# Fitting a nanobody to a charged and greasy helical surface

How do you bind a surface where acidic and basic side chains sit right beside hydrophobic ones? Covering the greasy patches can pay, but taking water away from a charge costs energy unless the binder supplies a partner. That is the problem on this largely helical site of a DNA-binding GntR family transcriptional regulator from Alphaproteobacteria.

Here is the target: MAGDAIADLFVDRILEGLNAPGSRLTEREIASVAGCTHARAREALHHLEKAGAVRMFRHRGAVVLSAEDAPPQEIEAVWARLLSLLETLAGERLSASNSDLDARARFAAETAQLDRLGALAGDLKLTVLLKRLALHRAIVSVSA

And here is our starting nanobody: EVQLVESGGGLVQAGGSLRLSCVASGITSRSRVLAWYRQPPGNERDWVATIFRRHILYADSVKGRFTVSRDNAKNTLYLQMNSLEPEDTATYYCWDPDPEIWGQGTLVTVSS

Folding the sequences together gives this model.
């Protein structure tokens, strides 16, 4: 059972509000949910950090990103600039998401479009940066 | 307010099959994590499988023999156990981590 698969499970938990923005996420919780060793749980935490879902917090834990980590206005400003660059390189624009979608569905729709634009643009690094921002934006949008 | 009730346990010969059910009642969401654990006689609880949305995880000891599935309309989690071995003898529990709730357990006995 790979740490990235466990991390994907927890991305979905965070986007469903089961691990709230700003809350602690521990190796113990991951190990219990995924039935894995603490070493595998730590690997999953590092994958979550790389994906932009958490920041590492002292020993053996992380905190789910929240508005306190970056004001939404700052995230949106960086998002807009990087997205404009990718769109220019791709020759195509990202379609606006349906406002009725929840955070999980919006993230999935945006990610699919970003992958398509990235392929058109031939720019994998910019695509990765935008996907990390998309996840952070999605997490901050989760209501309590 | 959430309750988990397991059923389907019993006595079965080695090589046989059983299907366990876990019915969740109360305020639940189809996006909730649900898991199967088992406790062999005189031993600690061991993780068996976890299901959440599209994610399904199995313990190595049961992979290929056990299958987890979910009927969201009935709020029911299933564990199909095939090719049962005496080592599978245990009380099987359904578990919800949010909030942490255990079912009462259902006993599975596999005779040789």
């Amino acid at each position: 059972m790979a740490g990235d698969a466990i991390a994907d499970l927890f991305v979905d938990r965070i986007l469903e509000g089961l691990n709230a923005p700003g809350s602690r996420l521990t190796e113990r919780e991951i190990a219990s949910v995924a039935g894995c060793t603490h070493a595998r749980a730590r690997e999953a935490l590092h994958h979550l950090e790389k994906a932009g879902a958490v920041r590492m917090f002292r020993h053996r834990g992380a905190v789910v990103l929240s508005a306190e980590d970056a004001p939404p206005q700052e995230i949106e400003a960086v998002w807009a600039r990087l997205l404009s660059l990718l769109e220019t390189l791709a020759g195509e624009r990202l379609s606006a998401s349906n406002s009725d979608l929840d955070a999980r569905a919006r993230f999935a729709a945006e990610t699919a479009q970003l992958d398509r634009l990235g392929a058109l643009a031939g720019d994998l690094k910019l695509t990765v940066l935008l996907k990390r921002l998309a996840l952070h934006r999605a997490i901050v949008s989760v209501s309590a | 307010e959430v309750q988990l009730v397991e059923s389907g346990g019993g006595l079965v010969q080695a090589g046989g099959s059983l299907r366990l059910s876990c019915v969740a009642s109360g305020i639940t969401s189809r996006s909730r994590v649900l898991a199967w654990y088992r406790q062999p006689p005189g031993n600690e609880r061991d993780w068996v499988a976890t299901i959440f949305r599209r994610h399904i995880l199995y313990a190595d000891s049961v992979k290929g023999r056990f299958t987890v599935s979910r009927d969201n309309a009935k709020n029911t989690l299933y564990l199909q156990m095939n090719s049962l071995e005496p080592e599978d003898t245990a009380t099987y529990y359904c578990w919800d981590p949010d909030p942490e709730i255990w079912g009462q357990g259902t006993l599975v006995t596999v005779s040789s």

Every structure and binding change we discuss is computed, with nothing measured at the bench. Numbering runs sequentially along each chain, without an antibody scheme.

The nanobody's CDR2 loop lies against target D8, L9, D12, R13, E16 and L18, and CDR1 and CDR3 also reach target R13. From the framework, Y37 hydrogen-bonds to the backbone of target S32, and W47 covers target M1, A34 and G35. From here on, residues belong to the nanobody unless I assign them to the target.

## Trial 1: V33Q and H55W

V33, in CDR1, rests against target R13. H55, in CDR2, touches target D8 and L9 and hydrogen-bonds to target D12. In the double mutant, predicted recognition is far poorer than at the start. No reliable pose emerges. Both replacements are larger, so crowding is plausible, but we cannot say where.

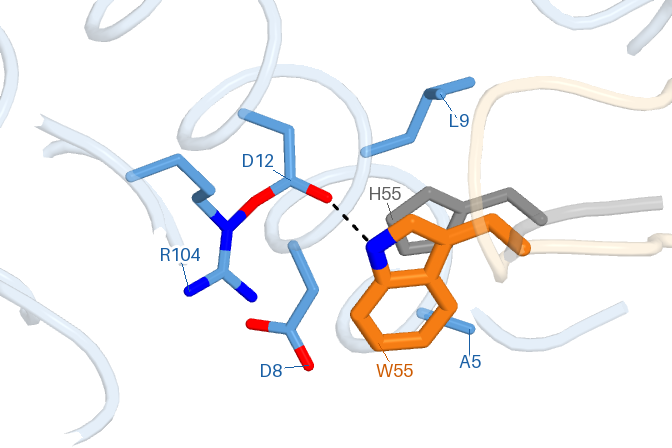
H55W beside target D8, L9 and D12, with the old side chain gray, the new one orange and target residues blue. These views use one predicted model apiece and draw its polar contacts as dashes; the text counts only contacts that most of the models share.

## Trial 2: T50I, L57I and D98E

In CDR2, T50 touches target V33 and hydrogen-bonds to its backbone, while L57 meets target M1 and A34. In CDR3, D98 forms a salt bridge with target R13. Applied to the starting design, these mutations strongly disfavor predicted binding. The placement becomes uncertain. Isoleucine lacks threonine's hydroxyl, which may be part of the cost.

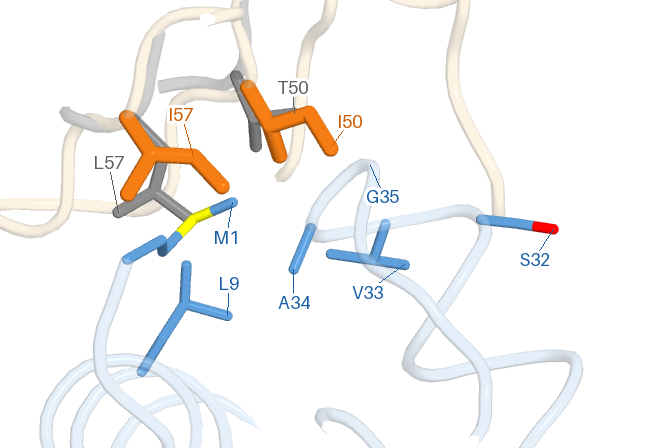
L57I and T50I laid onto the earlier pose, near target M1, V33 and A34.

## Trial 3: R32S and V33T

In CDR1, R32 has no lasting target contact, and V33 leans on target R13. The affinity prediction is a large improvement over the start, and we carry both mutations forward.

S32 also lacks a partner, but T33 hydrogen-bonds to target R13. Elsewhere, F52 gains contact with target E16, and D98 with target L18. Threonine keeps valine's branched shape while offering the arginine an oxygen. That is a likely explanation, though R32S may contribute.

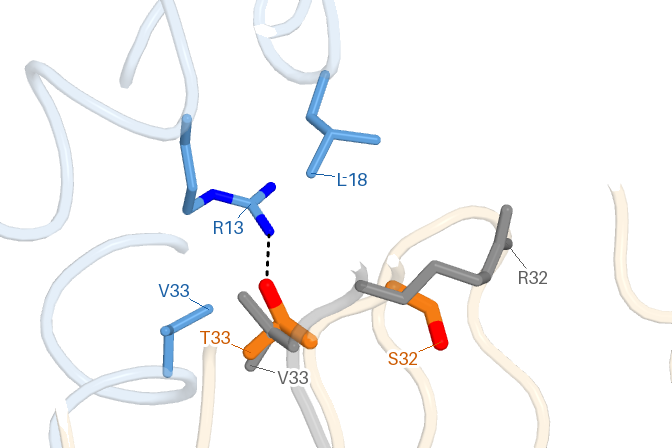
V33T and R32S with target R13, L18 and V33.

## Trial 4: T33G, P97L and D98A

T33 and D98 both engage target R13, while P97, in CDR3, sits against target V33. Grafting these mutations onto the best design so far greatly loosens its predicted grip. L97 still reaches target V33, but G33 only grazes target R13, and A98 has no steady contact. Stripping the arginine of its polar partners probably hurts.

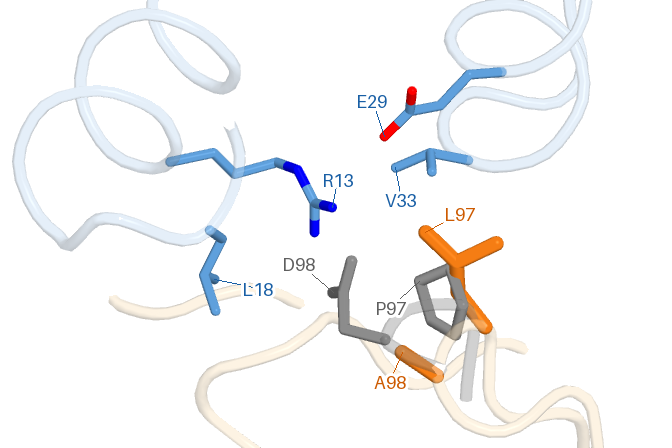
P97L and D98A with target R13, L18, E29 and V33.

## Trial 5: R30Y, R53K and D98M

R30, in CDR1, skims target E16, G17 and L18. R53, in CDR2, pairs with target E16, and D98 with target R13. In this variant, modelled recognition is far poorer than in the best design so far. K53 keeps its salt bridge, while Y30 and M98 find no steady partners. The missing carboxylate at 98 is a reasonable suspect.

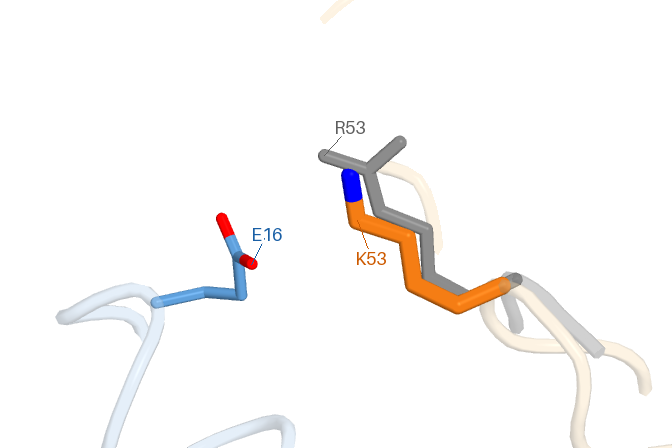
R53K beside target E16.

## Trial 6: R30E and T33S

R30 only brushes the target, and T33 hydrogen-bonds to target R13. Applied to the best design so far, this pair strongly disfavors computed binding. S33 keeps the hydrogen bond, E30 has no steady contact, and D98 loses target L18. These contacts hardly explain so large a drop, though the charge reversal or threonine's lost methyl could matter.

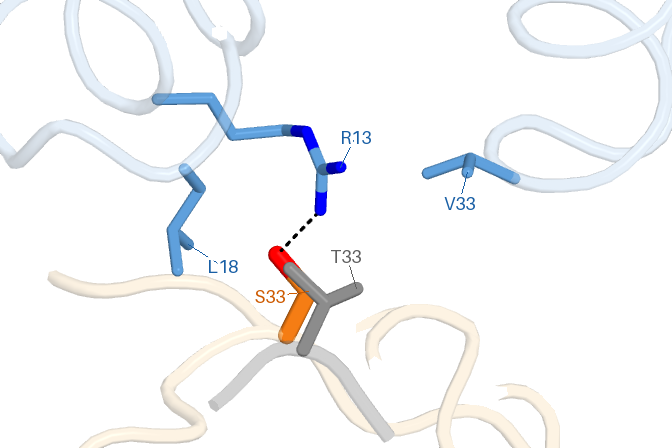
T33S with target R13, L18 and V33.

## Trial 7: R30E, R54S and H55T

R30 lies at the rim. In CDR2, R54 forms a salt bridge with target D12, while H55 hydrogen-bonds to that aspartate and touches target D8 and L9. Predicted affinity declines steeply from the best design so far. E30 and S54 lack steady contacts, and T55 keeps the hydrogen bond but loses target D8. Reduced packing at 55 or the new acid at 30 may contribute.

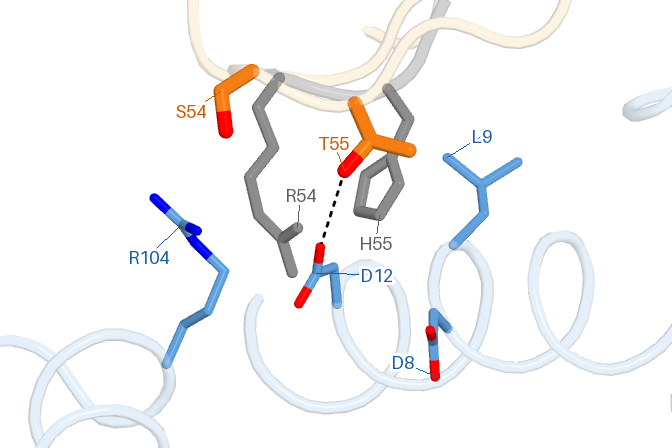
H55T and R54S with target D8, L9, D12 and R104.

## Trial 8: F52Q, W95G and D98S

F52, in CDR2, spreads across target L9, D12, R13, E16 and L18. In CDR3, W95 covers target S32 and V33, and D98 pairs with target R13. Putting these mutations into the best design so far loosens its modelled grip.

Q52 covers less surface and G95 loses contact. However, Q52 hydrogen-bonds to target E16 and S98 to target E29, and new backbone hydrogen bonds appear elsewhere. These may partly offset losing the aromatic rings and the salt bridge.

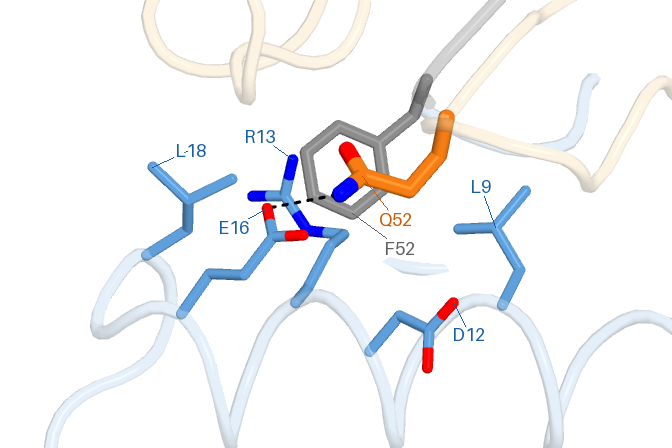
F52Q among target L9, D12, R13, E16 and L18.

## Trial 9: T33W, F52D and L57I

T33 bonds to target R13, F52 spans the patch around it, and L57 touches target M1, L9 and A34. In the triple mutant, expected recognition falls far below the best design so far. There is no dependable pose to inspect. Tryptophan may be too bulky, and aspartate may be unwelcome near target D12 and E16.

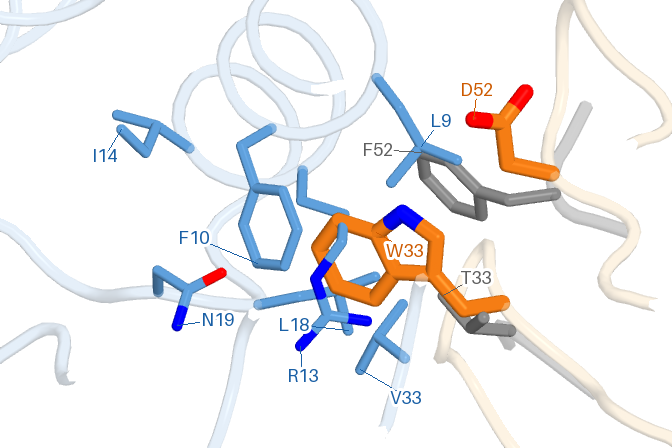
T33W and F52D laid onto the earlier pose, near target L9, R13 and L18.

## Trial 10: R54H and W95S

R54 pairs with target D12, and W95 lies over target S32 and V33. Applied to the best design so far, these mutations disfavor predicted binding. H54 scarcely reaches target D12, and S95 makes no steady contact. As in trial 8, removing the broad tryptophan ring may be costly, although neither trial isolates it.

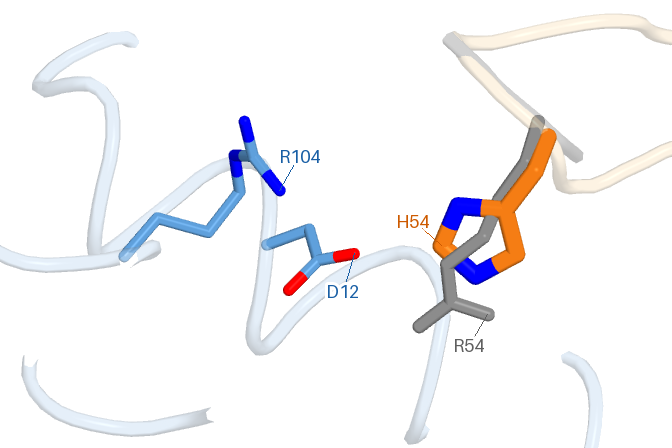
R54H with target D12 and R104.

## Trial 11: S31N, R53L and R54S

S31, in CDR1, grazes target E16 and L18. R53 forms a salt bridge with target E16 but sits near the positive target R104, and R54 pairs with target D12. Computed affinity improves over the best design so far, and we keep all three mutations.

N31 remains marginal and S54 has no steady partner, while L53 nestles against target D12, E16 and R104. Why can we afford to lose salt bridges? Exposed ion pairs often earn little, and leucine may relieve repulsion from target R104 while covering the carbon portions of these charged side chains. The credit still belongs to the combination.

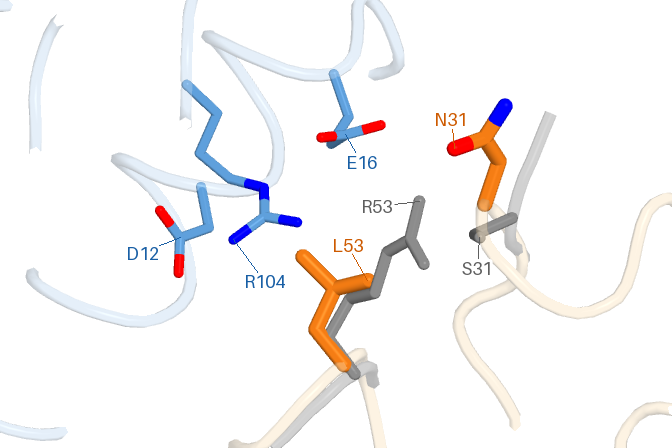
R53L and S31N with target D12, E16 and R104.

## Trial 12: H55Y and L57Y

H55 fits against target D8, L9 and D12, hydrogen-bonding to the last, and L57 meets target M1, L9 and A34. Grafting both tyrosines onto the best design so far sharply weakens its predicted hold. The binding geometry is unresolved. Perhaps this part of the interface lacks room for larger side chains.

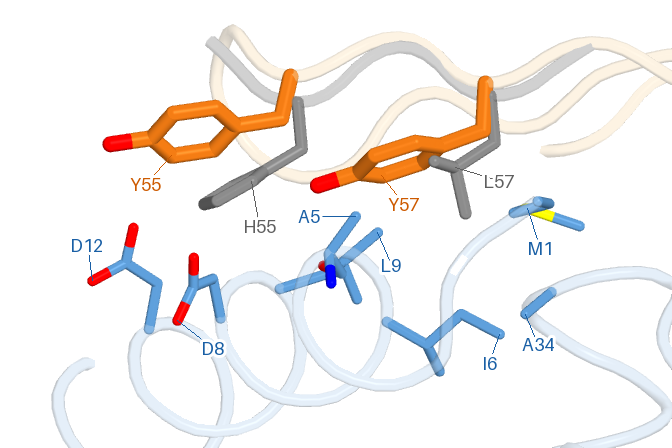
H55Y and L57Y laid onto the earlier pose, near target M1, D8, L9, D12 and A34.

## Trial 13: F52Y and P97V

F52 covers the patch from target L9 to L18, and P97 touches target V33. In this variant, predicted recognition is poorer than in the best design so far. V97 keeps its contact, but Y52 and L53 both lose target E16, and T50 and W95 no longer pack against target V33. L57 gains target A5. The pattern suggests that the nanobody shifts into a less snug fit.

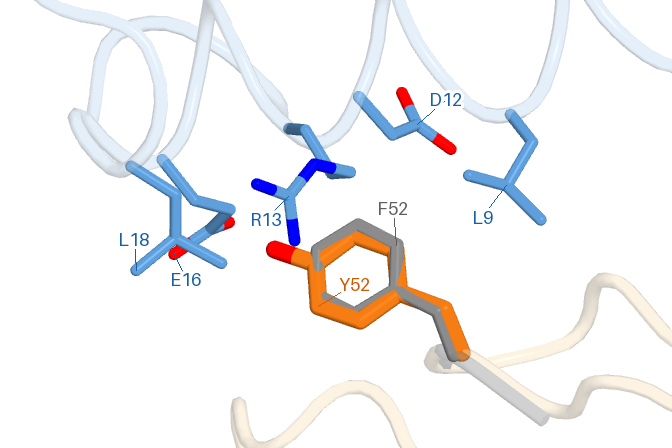
F52Y among target L9, D12, R13, E16 and L18.

## Trial 14: L53R, H55N and I56V

L53 touches target D12, E16 and R104, H55 meets target D8, L9 and D12, and neighboring I56 has no steady contact. Expected affinity drops far below the best design so far.

R53 regains its salt bridge with target E16, along with its closeness to target R104. N55 hydrogen-bonds to target D12 but loses target D8, and V56 stays uninvolved. Renewed repulsion and thinner packing plausibly outweigh the contacts L57 gains with target A5 and I6.

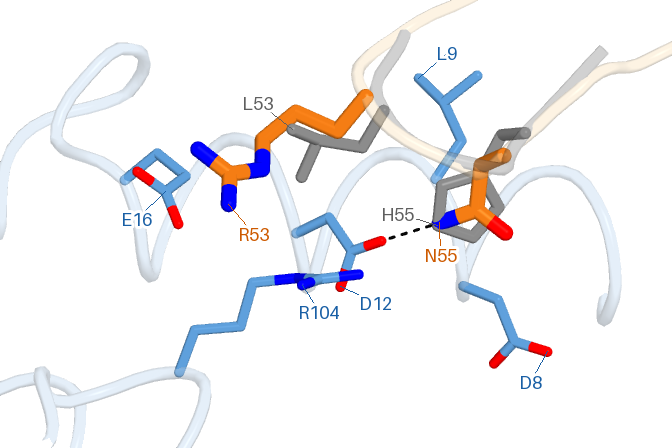
H55N and L53R with target D8, L9, D12, E16 and R104.

## Trial 15: R30E, N31T and H55T

R30 now has no steady contact, N31 brushes target E16 and L18, and H55 holds target D8, L9 and D12. Applied to the best design so far, these mutations heavily disfavor modelled binding. No trustworthy pose remains to explain why. R30E and H55T also appear together in trial 7, which casts suspicion on them without separating them.

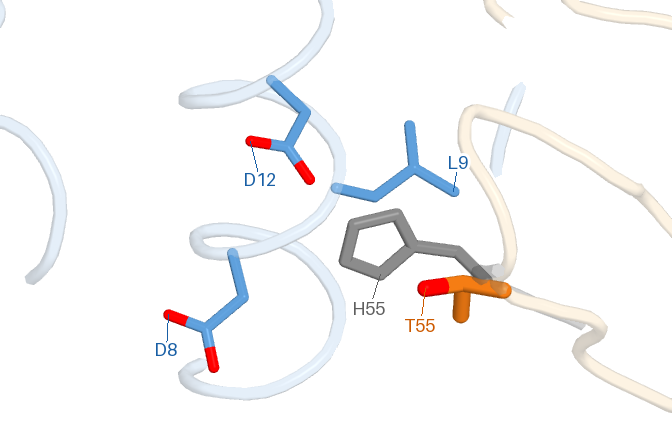
H55T laid onto the earlier pose, beside target D8, L9 and D12.

## Trial 16: T33M, L57I and P97G

T33 bonds to target R13, L57 contacts target M1, L9 and A34, and P97 rests on target V33. Adding these mutations to the best design so far greatly loosens its computed grip. The pose is again uncertain. A lost hydroxyl at 33, altered branching at 57 and a floppier CDR3 could each contribute.

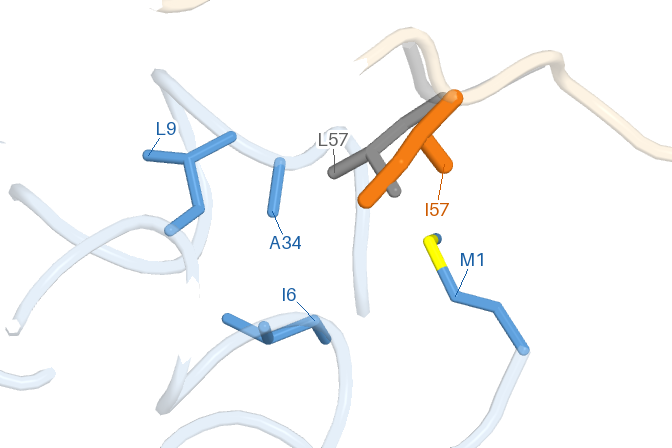
L57I laid onto the earlier pose, near target M1, I6, L9 and A34.

## What this target wants

The best design overall comes from trial 11. It carries S31N, R32S, V33T, R53L and R54S, has a confidently modelled interface, and is predicted to bind far better than the start.

Here is its sequence: EVQLVESGGGLVQAGGSLRLSCVASGITSRNSTLAWYRQPPGNERDWVATIFLSHILYADSVKGRFTVSRDNAKNTLYLQMNSLEPEDTATYYCWDPDPEIWGQGTLVTVSS

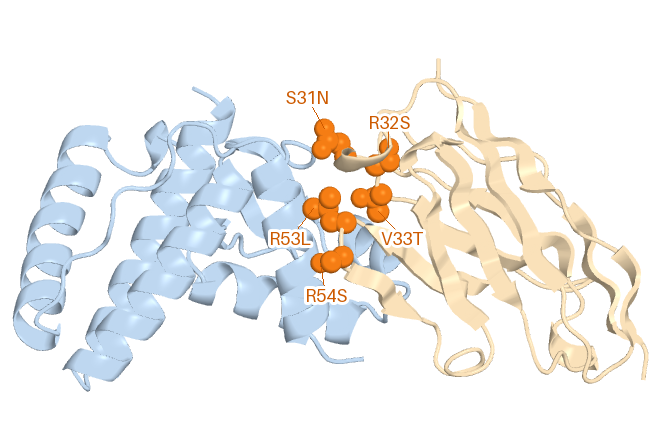
The whole final complex, with the target pale blue, the binder pale orange and side chains that differ from the start as orange spheres.

Every trial changes several residues, so our lessons about single positions are inferences. The predictions favor polar partners for target R13: a compact threonine at 33 and an aspartate at 98. They favor phenylalanine at 52 across the central patch, leucine at 53 near target R104, and histidine at 55, which combines packing with a hydrogen bond to target D12. Position 54 can do without its salt bridge, at least alongside L53 and N31.

Around target S32 through G35, the favored design keeps hydrogen bonds from Y37 and T50 to the target backbone, and hydrophobic cover from W47, L57, W95 and P97, though the framework positions go untested.

The predictions discourage combinations that put bulk at 33 or 55, shrink 55 or 95, replace F52, remove the acid at 98 or add one at 30. What they favor is close packing, good partners for target R13, and neutral side chains near target R104.